User: The target is a bacterial acyltransferase.

Target sequence: MNKVKRLSLLFRGKSLRLWKFISNEHYRSVSYRYFRDCGVVFKGKPKYINYDVDFDLTEPNKIFVGENTVIAKGTVLLTHDFSIECGLVAIGETQPDYEMQFLKEIHIGRDSFIGARSFILPGTIIGNNCIIGSGSVVSGKVPDNSIYAGNPAKFIAHTDEWARRKLKEKEYVKGTCKVK

Starting minibinder: MESFAEYLENLQNEVMDIMASMSDGDDDDGDEAEEAFKSVLRKVARAAIERGDFELASFVLSQL

Co-folded model of the target and the binder:
């Protein structure tokens, strides 16, 4: 990446918070273009990605995000992990000249919600219509229509059944938006 | 009068054009990007105060 492109991305990243304050409408488009230009692979426009979400875009692995998906504040998506090297040291199986790592893609489906301050580990595949509870550590496969939470994240409920219960309880309210 | 969204977009484009004119800058791109962002904040704060938008001005000044 040349210096001009690198400097432009650094500046644009810092500016996202200002866009969010000035106009939520513009923020969605500005942040989408920013994360795409950083290397996130989108399968359609996301609903919302907080400006502080940390995408580990270590080559050659990619992070794929589906349409209408939310990734909330403070989430970290990791494609590489050197912890295996520590384990190899413990059993005397290191290699000269190189440290060993896990290096795997992340896939997140459409219409999904990743709760605040979650950690999405290398190789995680999250399906469509999934809800990840805040503060979760997620690995492996999260099937479509599933709610997972915790560290390690475990199945809580099916999204559609959970939603039907909440609809009957009617404890939720209309969100507040700035008037244009 | 242009909206603050239009103002910010134009200001960001101007700042990025200035940065693009640099041939070989210093080796700390983080400092250059931070200073460029702070210059945007100062200009937006001034414009917000001049227009009487004190909520925006307060937010912007808190980011310096």
């Amino acid at each position: 990446m040349n210096k001009v492109k690198r400097l432009s991305l650094l500046f644009r990243g810092k500016s996202l918070r200002l866009w969010k304050f000035i106009s939520n409408e513009h923020y969605r488009s500005v942040s989408y273009r920013y994360f795409r230009d950083c290397g996130v692979v989108f399968k359609g426009k996301p609903k919302y990605i907080n400006y502080d979400v940390d995408f580990d875009l270590t080559e050659p692995n990619k992070i794929f995000v589906g349409e209408n998906t939310v990734i909330a504040k403070g989430t970290v998506l990791l494609t590489h992990d050197f912890s295996i090297e520590c384990g190899l040291v413990a059993i005397g199986e290191t290699q000269p000249d190189y440290e060993m790592q896990f290096l795997k893609e992340i896939h997140i489906g459409r219409d999904s919600f990743i709760g605040a301050r979650s950690f999405i580990l290398p190789g995680t595949i999250i399906g469509n219509n999934c809800i990840i509870g805040s503060g979760s550590v997620v690995s492996g496969k999260v099937p479509d229509n599933s709610i997972y939470a915790g560290n390690p994240a475990k199945f809580i409920a099916h999204t559609d059944e959970w939603a039907r219960r909440k609809l009957k309880e009617k404890e939720y309210v209309k969100g507040t938006c700035k008037v244009k | 009068m242009e909206s603050f969204a239009e103002y910010l977009e134009n200001l960001q484009n101007e700042v990025m054009d200035i940065m693009a004119s640099m041939s070989d800058g210093d080796d700390d791109d983080g400092d250059e990007a931070e200073e460029a962002f702070k210059s945007v904040l100062r200009k937006v704060a001034r414009a917000a105060i001049e227009r009487g938008d004190f909520e925006l001005a307060s937010f912007v000044l808190s980011q310096l």

All structures and binding outcomes here are computational predictions, and none is measured in an experiment.

What happens in the first round, with the binder mutations D26E/E34I?

Expert: The modelled interface deteriorates sharply, and no reliable pose emerges. In the starting design, the binder's Asp26 makes a backbone hydrogen bond to target Lys3, and its Glu34 forms a salt bridge with target Lys14. Isoleucine cannot pair with that charge, a plausible cost, though either mutation could be responsible.

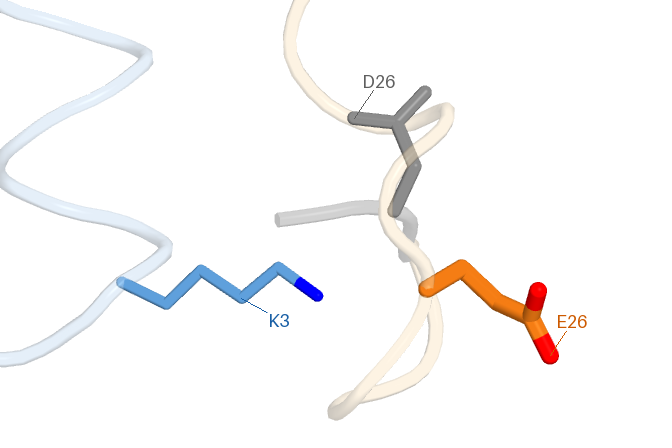
D26E beside target Lys3, with the old side chain gray, the new one orange and target residues blue. Only one of the repeated predictions is pictured each time, with dashes for its possible hydrogen bonds; the text follows the consensus of the predictions, so the two can differ.

User: What about A5P/S23P?

Expert: This pair ranks better and becomes the incumbent. In the binder's first helix, Ala5 touched target His26, and Pro5 reaches Ile22 as well. Binder position 23, in a loop, has no lasting contact either way. Binder Phe37 also gains target Leu18, and binder Leu56 gains Ile22. Proline may add compact nonpolar packing or stiffen the backbone, but the effects of the two mutations cannot be separated.

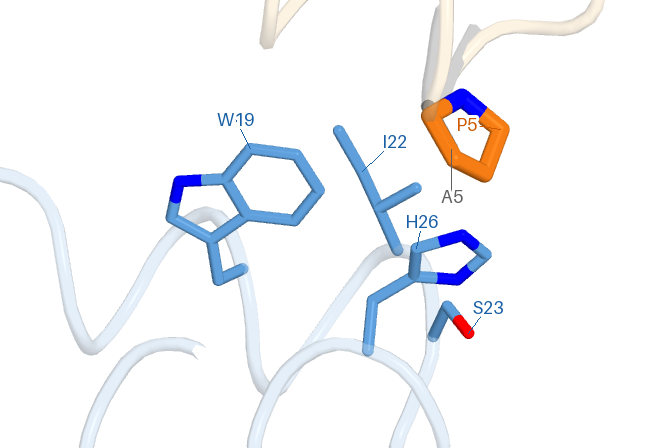
A5P with target Trp19, Ile22, Ser23 and His26.

User: And P5D?

Expert: Predicted affinity is far lower. The binder's Pro5 lay against target Ile22 and His26, whereas the aspartate variant cannot be placed with confidence. A charge probably suits that partly nonpolar patch poorly.

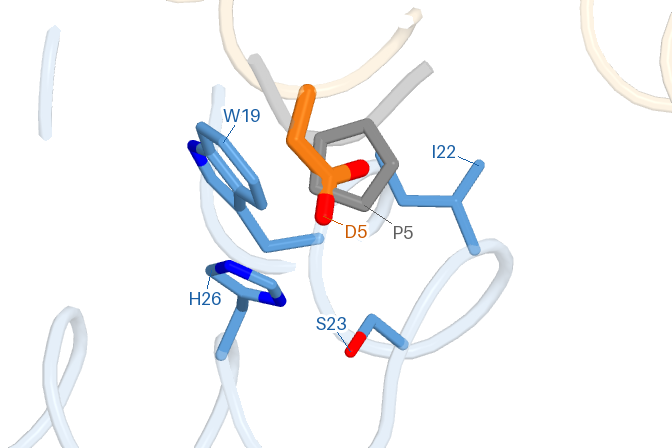
P5D near target Trp19, Ile22, Ser23 and His26.

User: How does D29E/F37I fare?

Expert: Computed binding drops steeply, leaving no dependable pose. Both residues sit in the binder's second helix. Asp29 touched target Lys3 and paired with Arg6, while Phe37 spanned target Phe11, Lys14, Ser15, Arg17 and Leu18. Isoleucine probably cannot cover what the ring did, although the longer acid may also contribute.

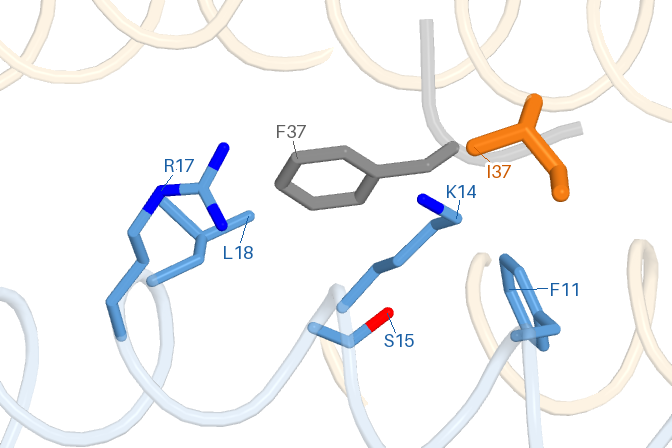
F37I, with the variant overlaid on the earlier pose, among target Phe11, Lys14, Ser15, Arg17 and Leu18.

User: What does F4E do?

Expert: It ranks far worse, with no convincing docked arrangement. The binder's Phe4 only grazed target Ile22, so its contacts do not explain the loss. It may help hold the binder's own helices together.

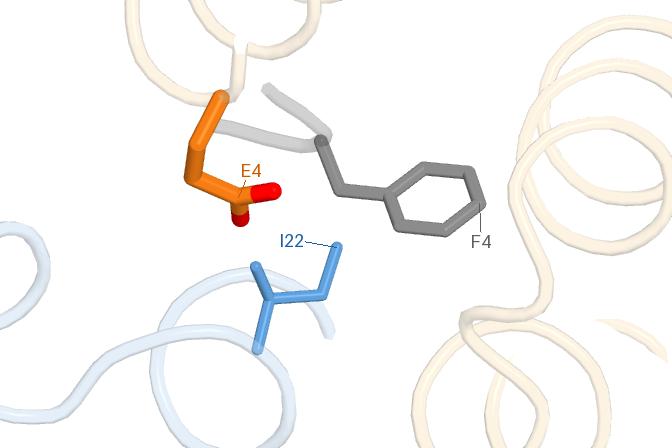
F4E, with the variant overlaid on the earlier pose, beside target Ile22.

User: Next, D29W?

Expert: The modelled interface deteriorates badly, and the pose becomes uncertain. Tryptophan removes the charge that paired binder Asp29 with target Arg6 and adds bulk beside Lys3. Together with the earlier glutamate variant, this suggests that a short acid fits best here.

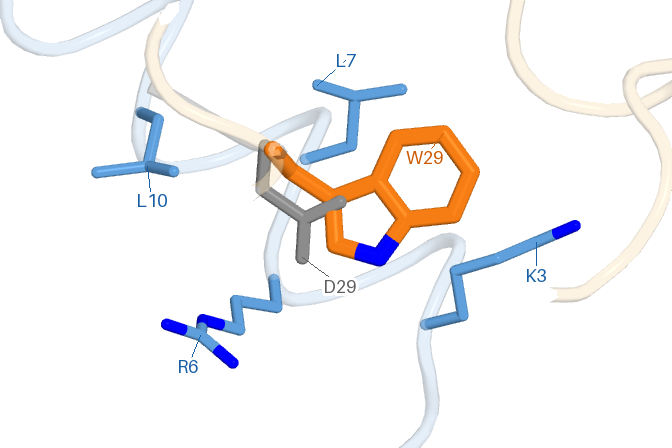
D29W with target Lys3, Arg6, Leu7 and Leu10.

User: What comes of A33F?

Expert: Computed binding goes down heavily, and the model finds no trustworthy complex. The binder's Ala33 nestled against target Leu10, Phe11 and Lys14. That space probably holds a methyl group but has no room for a ring.

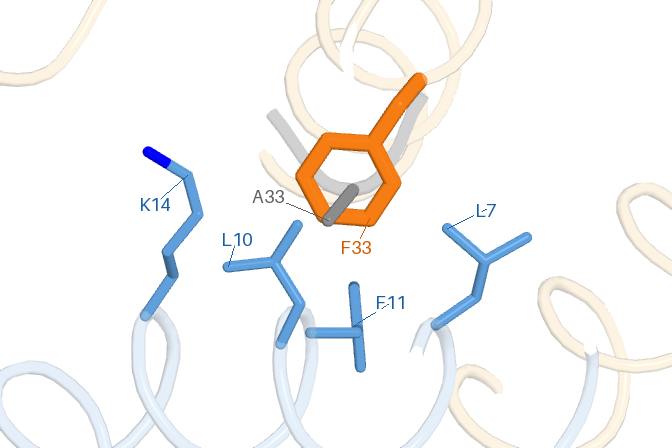
A33F among target Leu7, Leu10, Phe11 and Lys14.

User: And P5M?

Expert: Predicted affinity is much lower, again without a settled pose. Methionine is nonpolar, so that property alone seems insufficient against target Ile22 and His26. With alanine and proline both accommodated, binder position 5 appears to prefer something compact and uncharged.

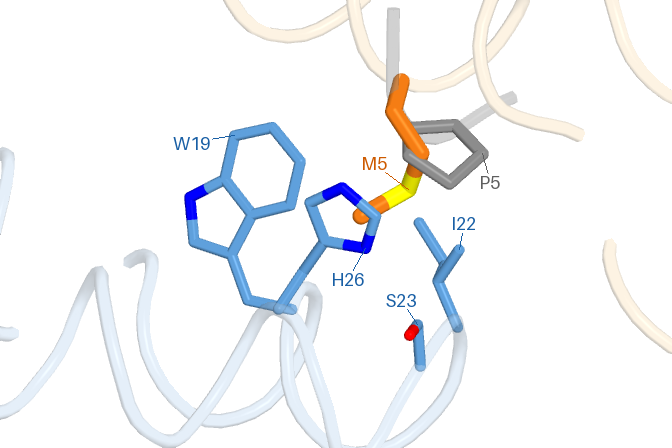
P5M near target Trp19, Ile22, Ser23 and His26.

User: How about Q12V/A36V?

Expert: The pair ranks much worse. The binder's Gln12 packed against target Phe11 and Trp19 and hydrogen-bonded to Ser15 and Trp19, but valine keeps only Phe11. Binder position 36 still touches Phe11, while the binder's Glu32, Ala33 and Phe37 lose target Leu7, Phe11 and Leu18, respectively. Lost hydrogen bonds, crowding by Val36, or both could account for it.

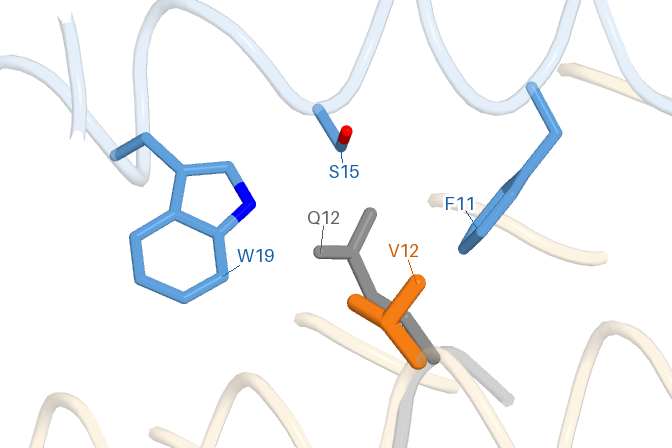
Q12V with target Phe11, Ser15 and Trp19.

User: What happens with E55W/V60I, in the binder's third helix?

Expert: Computed binding goes down. Binder Glu55 rested on target Phe21, but tryptophan finds no stable partner, and position 60 only brushes target Leu18 before and after. The binder's Leu41 gains Leu18, while its Phe59 loses that contact and its Leu56 loses Ile22. The added bulk may shift this helix.

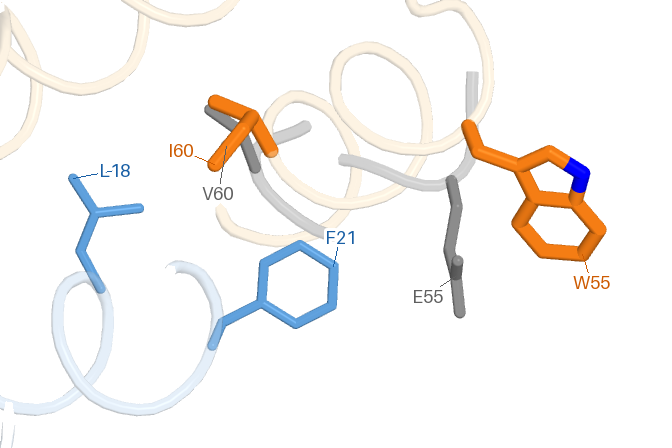
V60I and E55W with target Leu18 and Phe21.

User: And F59L?

Expert: The modelled interface deteriorates. Binder Phe59 covered target Leu18 and Phe21, whereas leucine reaches only Phe21. The binder's Leu56 comes off Phe21 and Ile22, and its Phe37 off Leu18, despite new contacts from binder Leu41 to Leu18 and Gln63 to Phe21. The larger ring seems to keep this hydrophobic cluster seated.

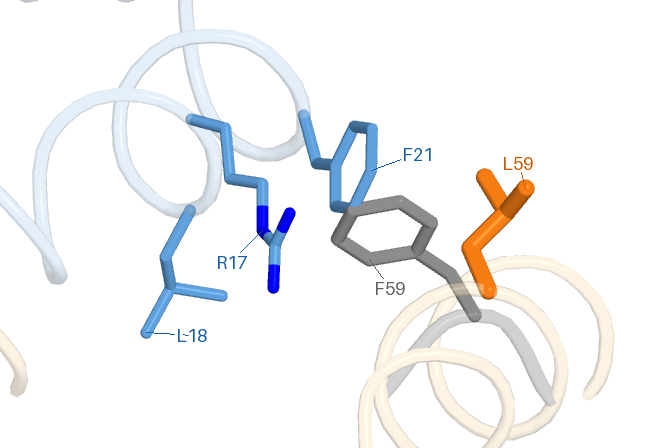
F59L beside target Arg17, Leu18 and Phe21.

User: What is the effect of E32I?

Expert: Predicted affinity is far higher, making this the new incumbent. The binder's Glu32 formed a salt bridge with target Lys3 and touched Leu7, and isoleucine keeps only Leu7. Binder Asp29 picks up Leu7 as binder Met19 loses it. A hydrophobic neighbour for that leucine is apparently worth more than the salt bridge, perhaps because exposed charge pairs compete with water.

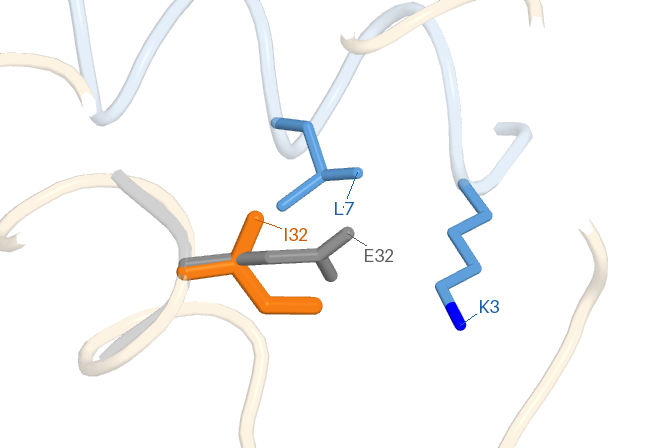
E32I with target Lys3 and Leu7.

User: What about E55M?

Expert: Computed binding is essentially unchanged, so the incumbent stays. Glutamate and methionine at binder position 55 both just skim target Phe21, which suggests that this edge position contributes little.

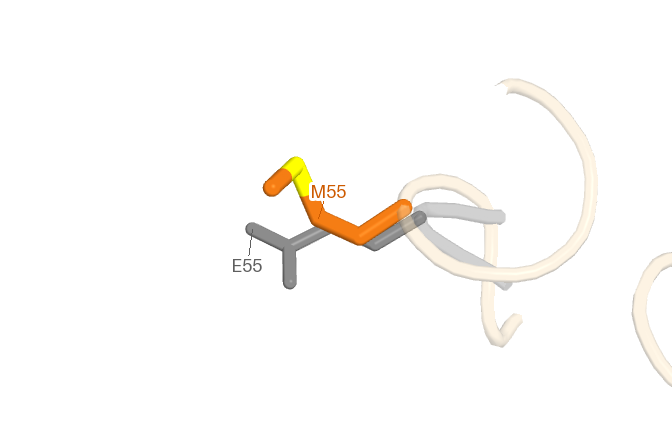
E55M, with no target residue near enough to be drawn.

User: How does V15A/L56F do?

Expert: It ranks far worse. Binder position 15 still touches target Phe11, and Phe56 adds target Leu18 to Phe21 and Ile22. Elsewhere, the binder's Pro5, Met16 and Met19 gain target Trp19, Ser8 and Leu7, respectively, while its Glu9 loses Trp19 and its Phe37 loses Arg17. These contacts do not readily explain the drop, though either size change could disturb the helix packing.

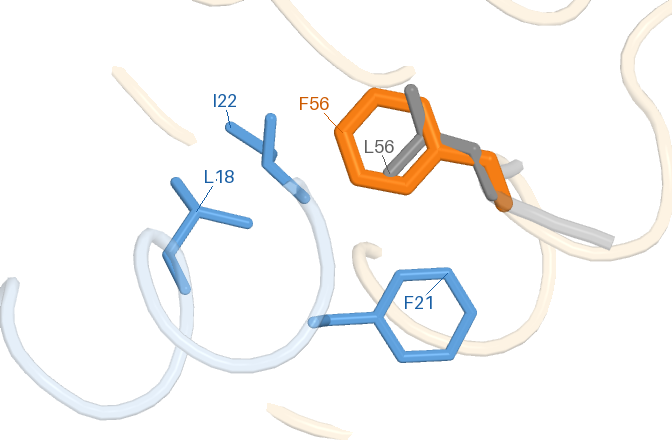
L56F with target Leu18, Phe21 and Ile22.

User: And E34D/Q63M?

Expert: Predicted affinity stays about level, and neither mutation is kept. The binder's Asp34 preserves the salt bridge to target Lys14 without glutamate's extra packing. Binder Met63 replaces a hydrogen bond to target Arg17 with packing, and binder Phe37 loses Arg17. Both sites seem to tolerate these swaps, unless their effects cancel.

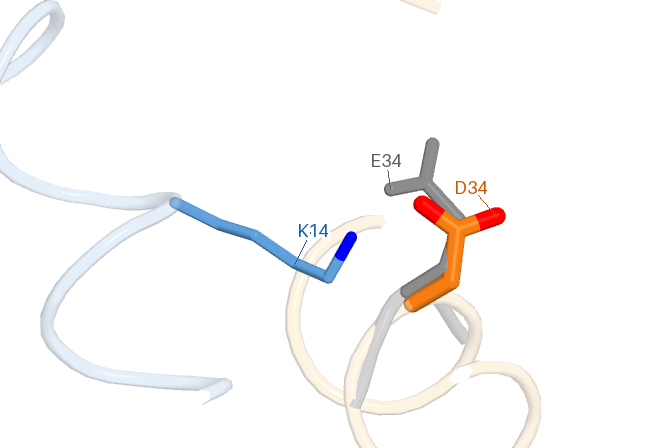
E34D beside target Lys14.

User: What does Q12E/G30E give?

Expert: The modelled interface improves, and the pair joins the incumbent. Binder Glu12 retains glutamine's packing on target Phe11 and Trp19 and its hydrogen bonds to Ser15 and Trp19. Binder Gly30 hardly met target Leu10 and Lys14, whereas Glu30 forms a salt bridge with Lys14. Acids may suit this basic surface, and replacing glycine may steady the helix, but neither mutation is isolated.

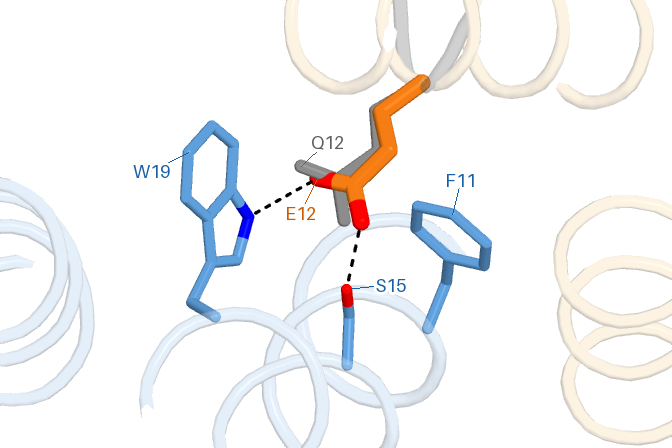
Q12E with target Phe11, Ser15 and Trp19.

User: Then E30Q?

Expert: It ranks about the same, so Glu30 stays in the binder. Glutamine trades the salt bridge with target Lys14 for a hydrogen bond and also packs against target Leu10. The charge at this position therefore seems dispensable.

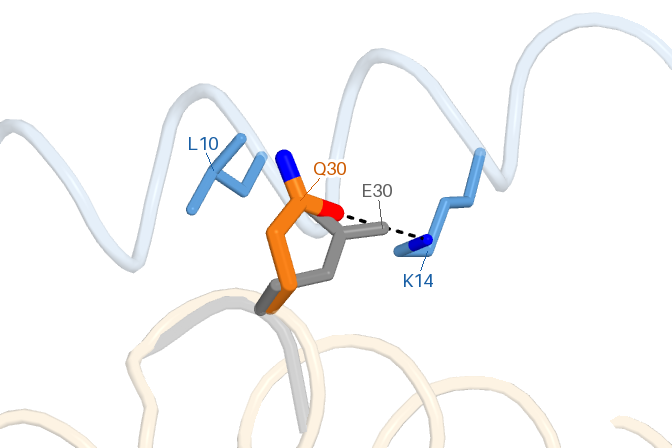
E30Q with target Leu10 and Lys14.

User: How about E34L/L56W?

Expert: Computed binding goes down sharply. Binder Leu34 touches target Lys14 but cannot form glutamate's salt bridge, and binder Trp56 keeps target Phe21 while losing Ile22. The binder's Asp29 also loses packing on target Lys3, although its Met16 gains Ser8 and its Leu41 gains Leu18. Lost charge and excess bulk are both plausible causes.

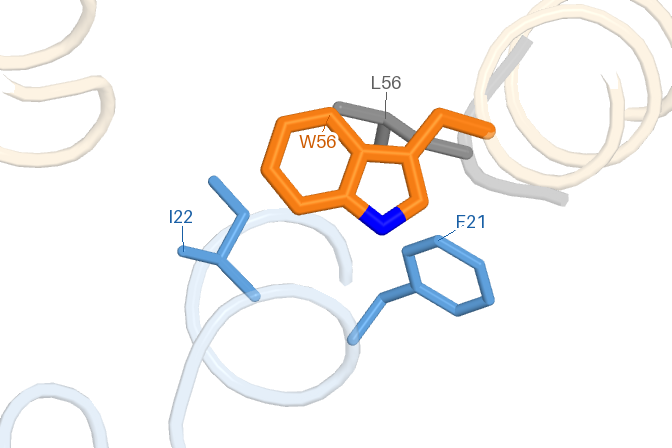
L56W beside target Phe21 and Ile22.

User: Which design is best overall?

Expert: The incumbent carrying A5P/Q12E/S23P/G30E/E32I ranks far better than the start and has a confidently predicted interface.

Its sequence is: MESFPEYLENLENEVMDIMASMPDGDDDDEDIAEEAFKSVLRKVARAAIERGDFELASFVLSQL

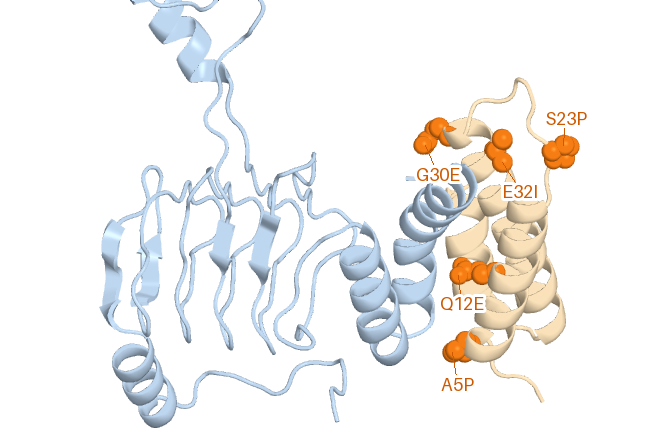
The whole final complex, with the target pale blue, the binder pale orange and side chains that differ from the start as orange spheres.

User: What does this target want from a binder?

Expert: The predictions favor close nonpolar packing along the target's helical face. Binder Val15, Met16, Met19, Ala33, Ala36, Phe37 and Val40 surround target Phe11, while binder Leu8, Phe37, Leu56 and Phe59 share the patch formed by target Leu18, Phe21 and Ile22. The clearest single gain is isoleucine at binder position 32, against target Leu7. Size matters too, with a compact residue favored at binder position 5, alanine at 33 and phenylalanine at 59. Phenylalanine at 37 and leucine at 56 also look preferable, though they change only in paired mutations.

Among polar contacts, the predictions favor glutamine or glutamate at binder position 12 for target Ser15 and Trp19, aspartate at 29 for target Lys3 and Arg6, and an acid at 34 for target Lys14. The evidence at 12 and 34 also comes from pairs. Binder positions 30, 55 and 63 look more forgiving.

The changes to avoid are large rings at binder positions 29, 33 and probably 56, a charged or long side chain at 5, and an acid in place of Phe4, even though that residue scarcely meets the target.